# Minibinder variants against the molybdopterin synthase sulfur carrier subunit

The target is the molybdopterin synthase sulfur carrier subunit from Chloroflexota.

Target sequence: MVTVFIPAMFQSLTSGVTFVEIDASNVRDVIQNLDNLFPGLQSKLIKNGHIKEELAVSIDGDLARMGLMEKVPADSEIHFIPAIAGGI

Starting binder sequence: SKQRRENEKELRRLLREGQLIALAIKQAARAPDKGSPLDKKVAKFLQQEVDNFIRDFKAFVEKVKAQ

The predicted pose of the binder on its target:
Amino acid sequence: MVTVFIPAMFQSLTSGVTFVEIDASNVRDVIQNLDNLFPGLQSKLIKNGHIKEELAVSIDGDLARMGLMEKVPADSEIHFIPAIAGGI
Amino acid sequence: SKQRRENEKELRRLLREGQLIALAIKQAARAPDKGSPLDKKVAKFLQQEVDNFIRDFKAFVEKVKAQ
């Protein structure tokens, strides 16, 4: 189980739900399971098979570097945050 | 108490969100390609996340005051 936080700009699609607990082992699973719960959310997070360029993923406060394939540990907290320029 | 434990969980969530916002602000301040269409999308997303954080933090404070 991981805890996934919904970005404020997408909370209209979740009827105000700000976070959920889901089963997932990687970022793709997180997004797929979010879309199962809230249809349409995946299209807000993914474009052309990649996480949108204005977004980044944080796992327990650390930036995911492997995109959709990034593994998510059990009991981790997942955030979608503004992209951090330069891949720093 | 159960209420105190739930308040502590919510506070930890707020602190993590604030830390992530601060990281995004620091990186946006260093971005070499300011003013691009991508920078505008990032700034809009960041502004909404900041506004949401402030709103949720104020609501949390009011909830705790009412307990």
């Amino acid at each position: 189980m991981v805890t996934v936080f919904i970005p404020a700009m997408f909370q209209s699609l979740t009827s105000g739900v700000t976070f959920v607990e889901i089963d997932a082992s990687n970022v793709r699973d997180v997004i797929q399971n979010l879309d199962n719960l809230f249809p349409g959310l995946q299209s807000k997070l993914i474009k052309n098979g990649h996480i949108k360029e204005e977004l980044a993923v944080s796992i327990d406060g650390d930036l995911a570097r492997m995109g959709l394939m990034e593994k998510v540990p059990a009991d981790s907290e997942i955030h979608f945050i503004p992209a951090i320029a330069g891949g720093i | 108490s159960k209420q105190r434990r739930e308040n502590e969980k919510e506070l930890r969530r707020l602190l993590r969100e604030g830390q992530l916002i601060a990281l995004a602000i620091k990186q946006a301040a260093r971005a070499p390609d300011k003013g691009s269409p991508l920078d505008k999308k990032v700034a809009k997303f960041l502004q909404q996340e900041v506004d949401n954080f402030i709103r949720d933090f104020k609501a949390f404070v009011e909830k705790v005051k009412a307990q």

All structures and binding effects are computed rather than measured, and may be mistaken.

## R13H

Binder R13, in helix 1, rests against target F5 and F19. Judged against the starting design, the R13H variant's predicted hold is looser. No reliable complex emerges; the shorter histidine may fail to reach across these aromatic rings.

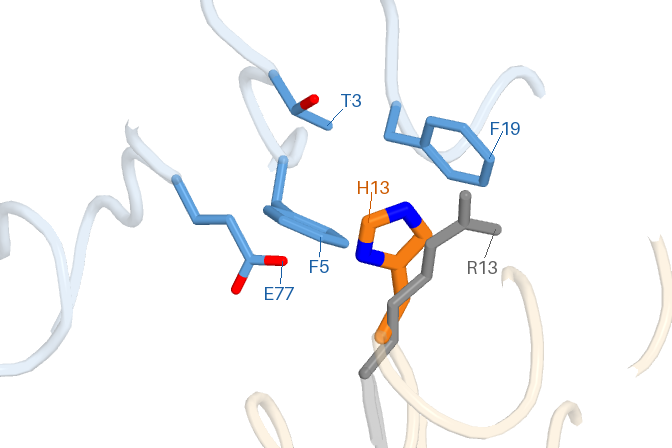
R13H beside target F5, F19 and E77, with the old side chain gray, the new one orange and target residues blue. Here and below, any dashes link polar atoms that lie close in one sampled model; some don't hold up in repeat predictions, and the text doesn't count them.

## A24W

Binder A24, in helix 1, touches target P82. With tryptophan here, the modelled grip loosens. The variant's placement is uncertain, but the indole is probably too large for the space around alanine's methyl group.

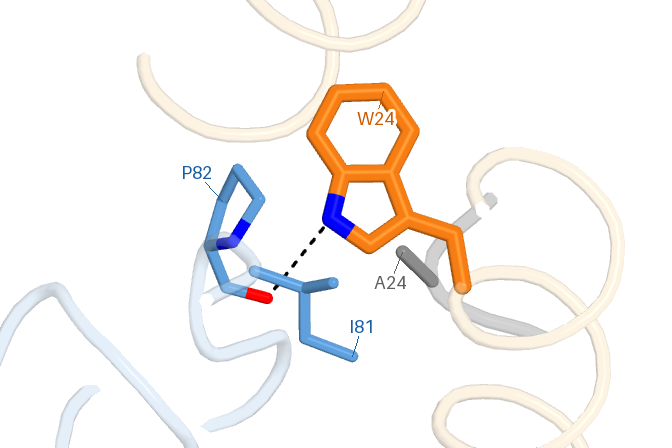
A24W with target I81 and P82.

## L23V

Binder L23, in helix 1, only grazes target I84. Under L23V, predicted affinity moves downward. No dependable arrangement is found, and the faint original contact does not explain the loss.

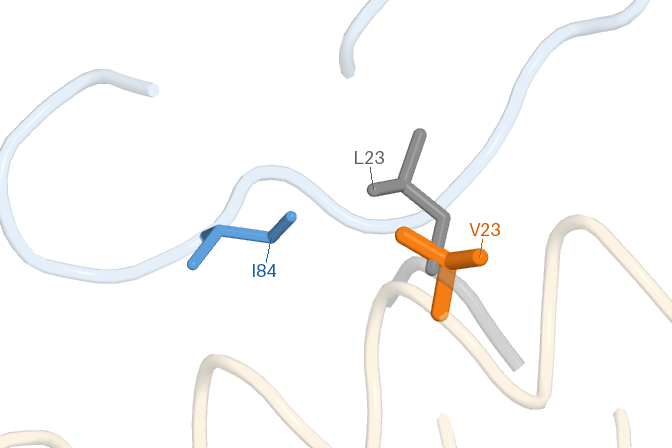
L23V with target I84.

## R16F

Binder R16, in helix 1, lies against target D60 and G61 and forms a salt bridge with E77. Modelling R16F suggests poorer binding. The new contacts are unresolved, but a neutral ring cannot replace the salt bridge, a likely cause.

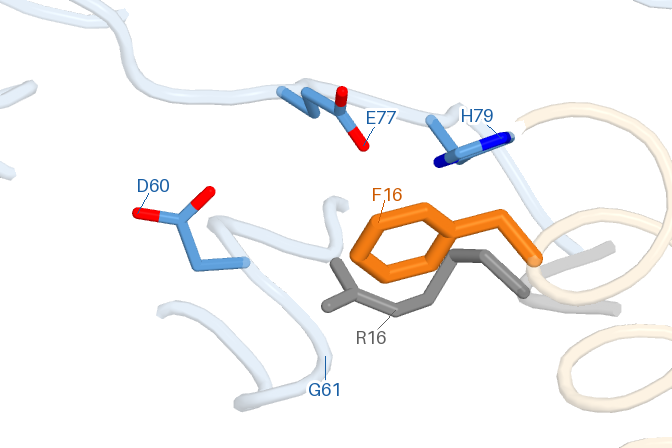
R16F with target D60, G61, E77 and H79.

## R16T

Threonine replaces the same binder arginine beside target D60, G61 and E77. The expected result is impaired binding, again without a reliable complex. Since both small polar and large aromatic replacements lose ground, this acidic patch probably favors a long, positive side chain.

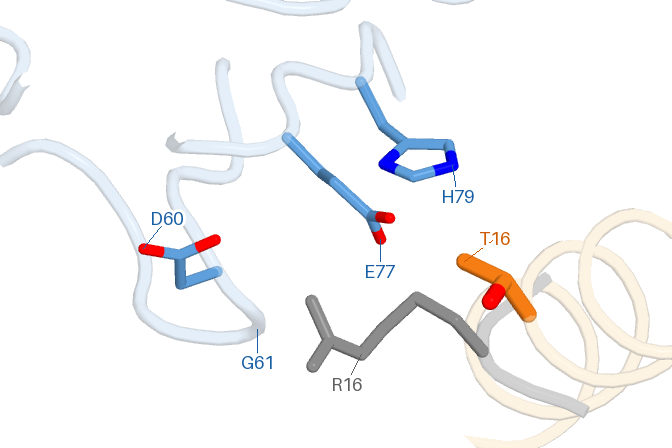
R16T with target D60, G61, E77 and H79.

## A24F

Phenylalanine replaces binder A24, next to target P82. The prediction flags an affinity loss, so the starting design remains the current lead. Placement is uncertain, but the parallel with A24W suggests too little room for an aromatic ring.

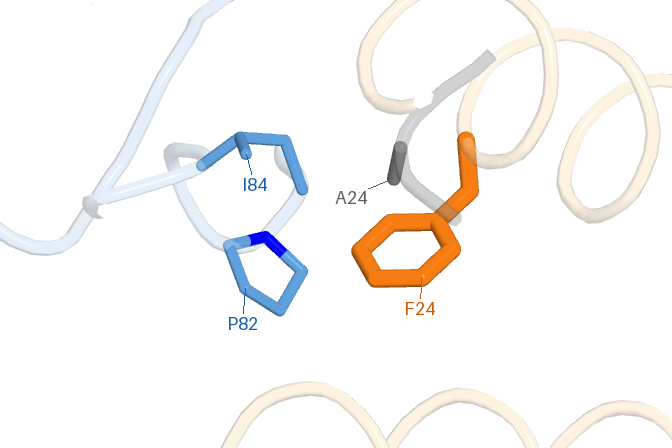
A24F with target P82 and I84.

## F45G

Binder F45, in helix 2, contacts a hydrophobic patch of target P7, M9, L55, F80, I81 and P82. Against the current lead, the F45G variant's predicted hold is far firmer, and the edit is carried forward.

G45 only brushes target M9 and P82. Elsewhere, binder R16 gains contact with target H79 and loses G61, binder E49 settles against target A8 and P82, and binder A24 leaves P82. Despite its extensive contacts, phenylalanine may have propped the helices away from a better fit.

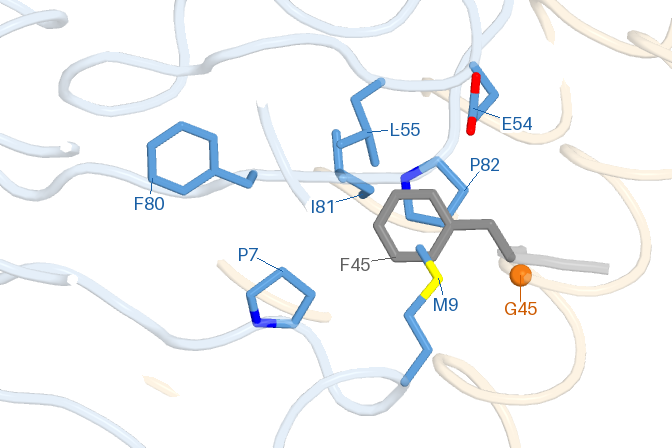
F45G with target P7, M9, L55, F80, I81 and P82.

## Q27I/R30L/E49V

In helix 1, binder Q27 touches target G87, while R30 has no lasting partner. In helix 2, E49 contacts target P7, A8 and P82 and hydrogen-bonds to the A8 backbone. With all three made hydrophobic, the modelled grip loosens sharply. No reliable complex forms. Valine's inability to make that hydrogen bond may contribute, though no edit is isolated.

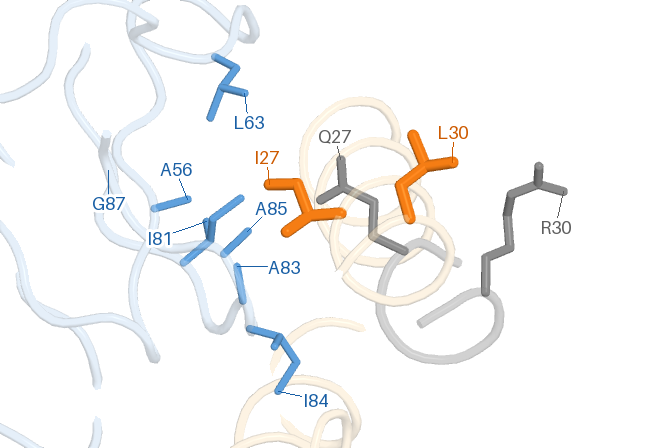
Q27I and R30L with target L63, I81, I84 and G87.

## Q27R/L38F/L46F

Binder Q27 meets target G87; in helix 2, L38 meets target E53 and E54, and L46 meets target P82. Under these edits, predicted affinity moves steeply downward. The new contacts are unknown. Every replacement is larger, so crowding is plausible, but its source is unclear.

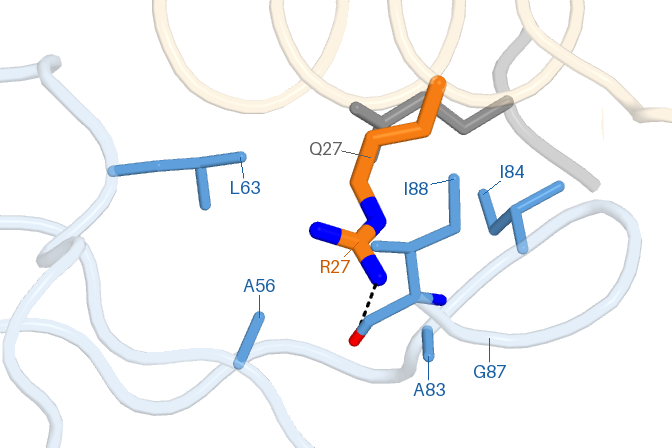
Q27R with target L63, I84, G87 and I88.

## G45R

Binder G45 lies in light contact with target M9 and P82. Modelling G45R suggests much poorer binding. The variant finds no dependable placement; arginine probably restores unwanted bulk while bringing charge to a hydrophobic patch.

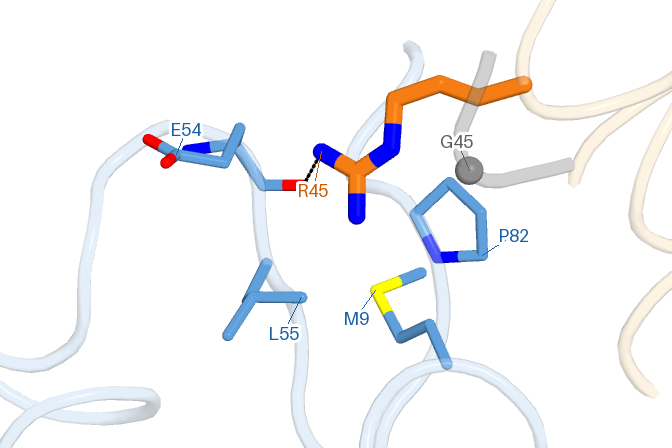
G45R with target M9, E54, L55 and P82.

## E49L

Leucine replaces binder E49, which touches target P7, A8 and P82 and hydrogen-bonds to the A8 backbone. Severe impairment of binding is predicted. Although the complex is unresolved, this single edit suggests that hydrophobic contact cannot substitute for the carboxylate's hydrogen bond.

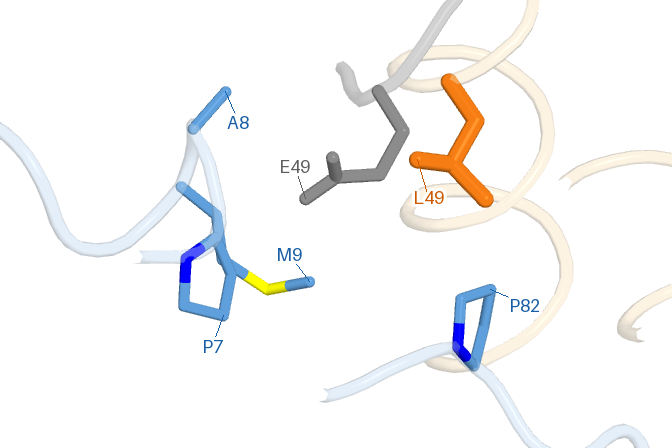
E49L with target P7, A8, M9 and P82.

## L38K/G45F/A66N

Binder L38 contacts target E53 and E54, G45 skims target M9 and P82, and A66, at the end of helix 2, has no regular partner. The prediction flags a large affinity loss.

K38 retains only target E53, F45 reoccupies the hydrophobic patch, and N66 stays unengaged. Binder A24 and Q27 pick up target P82 and I84, respectively, but binder K41 approaches the like-charged target K47. Binder R16 loses a salt bridge to target D60, while L20 and L23 part from target G61 and L63. The earlier F45G result makes phenylalanine the likeliest cause, though the other edits may contribute.

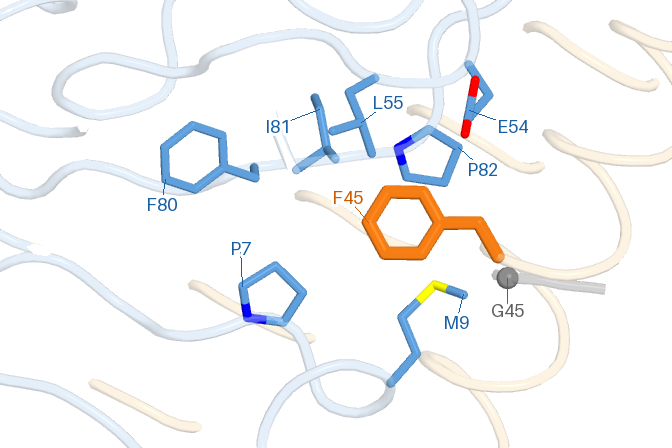
G45F with target P7, M9, L55, F80, I81 and P82.

## Q27G

Binder Q27 rests against G87 in the target's C-terminal tail. Relative to the current lead, the Q27G variant's computed hold is firmer, and the edit is kept. G27 makes only glancing contact with target G87 and I88, so removing the side chain may give the tail room.

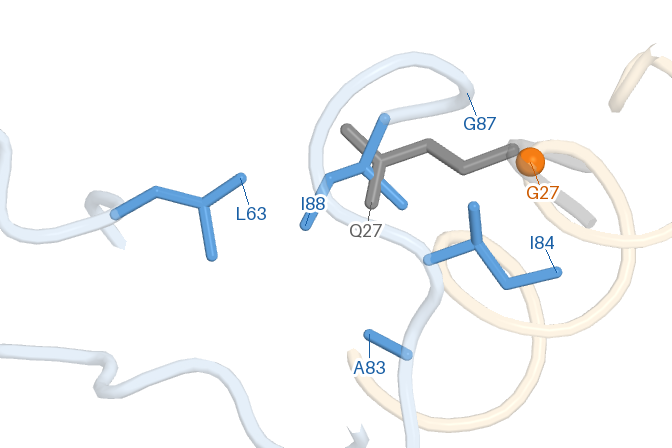
Q27G with target L63, I84, G87 and I88.

## R12H/D39A/G45N

Binder R12, in helix 1, has no persistent contact. In helix 2, D39 grazes target I84, and G45 grazes target M9 and P82. The variant's modelled grip tightens, and it becomes the current lead.

H12 hydrogen-bonds to target E77, A39 still brushes I84, and N45 sits against M9 and P82. Binder E49 adds a hydrogen bond to the target M9 backbone, while binder A31 loses target I84. The new hydrogen bonds and modest filling at position 45 may both help, but no edit can take sole credit.

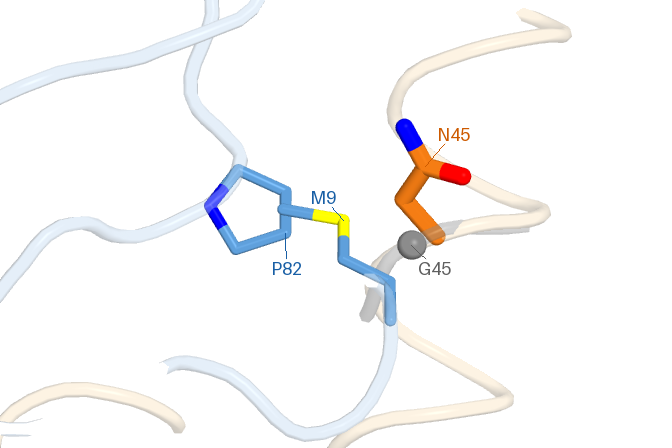
G45N with target M9 and P82.

## H12R/R13E/K41L

Binder H12 hydrogen-bonds to target E77, R13 lies against target F5 and F19, and K41, in helix 2, forms a salt bridge with target E54. Under these edits, expected affinity falls sharply. No reliable complex results. Losing the salt bridge and placing a negative charge beside the aromatic rings could both matter.

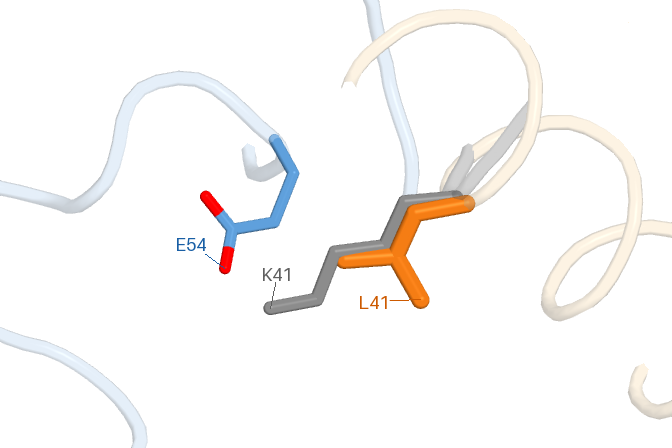
K41L with target E54, the variant overlaid on the earlier design's pose.

## R16K/V42L/E49I

Binder R16 forms salt bridges with target D60 and E77. V42, in helix 2, contacts target E54, P82, A83 and I84, and E49 hydrogen-bonds to the target backbone at A8 and M9. Modelling this variant suggests far poorer binding. Its placement is unresolved. Isoleucine cannot preserve those hydrogen bonds, echoing E49L, though lysine's shorter reach and leucine's bulk may add to the loss.

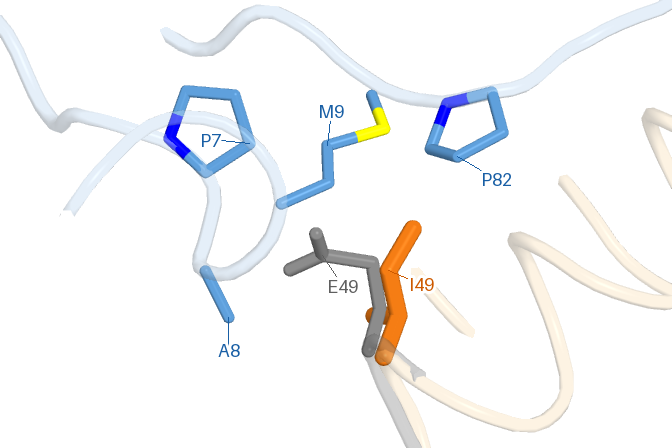
E49I with target P7, A8, M9 and P82, the variant overlaid on the earlier design's pose.

## R16H/K26H/E49M

These edits replace binder R16, paired with target D60 and E77; K26, unengaged in helix 1; and E49, bonded to the target A8 and M9 backbone. The predicted consequence is greatly impaired binding, and the current lead stands. New contacts cannot be assigned, but disrupting both polar anchors is a likely reason, consistent with the single edits at positions 16 and 49.

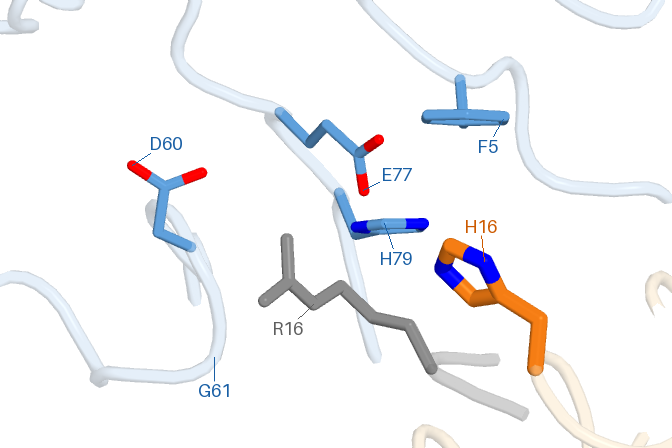
R16H with target D60, G61, E77 and H79.

## R12H/Q27G/D39A/F45N relative to the start

The best design overall carries these four edits. It has a confidently modelled interface and is predicted to bind far better than the starting design.

Final binder sequence: SKQRRENEKELHRLLREGQLIALAIKGAARAPDKGSPLAKKVAKNLQQEVDNFIRDFKAFVEKVKAQ

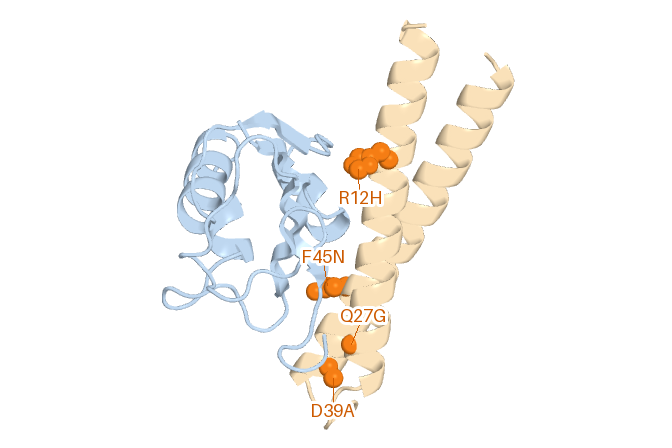
The final complex, with the target pale blue, the binder pale orange and side chains that differ from the start as orange spheres.

The predictions favor two polar anchors on the binder: arginine at 16 for target D60 and E77, and glutamate at 49 for the target A8 and M9 backbone. They also favor the long R13 against target F5 and F19, and leucine at 23 beside target L63. Hydrophobic binder residues L20, V42 and L46 cover the target surface around I81 and P82, L38 and K41 meet target E54, and H12 bonds to target E77, although none of these is tested alone.

Elsewhere, smaller binder residues are preferred: alanine at 24, glycine at 27, and glycine or, with its accompanying edits, asparagine at 45. The predictions disfavor aromatic rings at 24, phenylalanine or arginine at 45, replacement of R16, and hydrophobic residues at 49.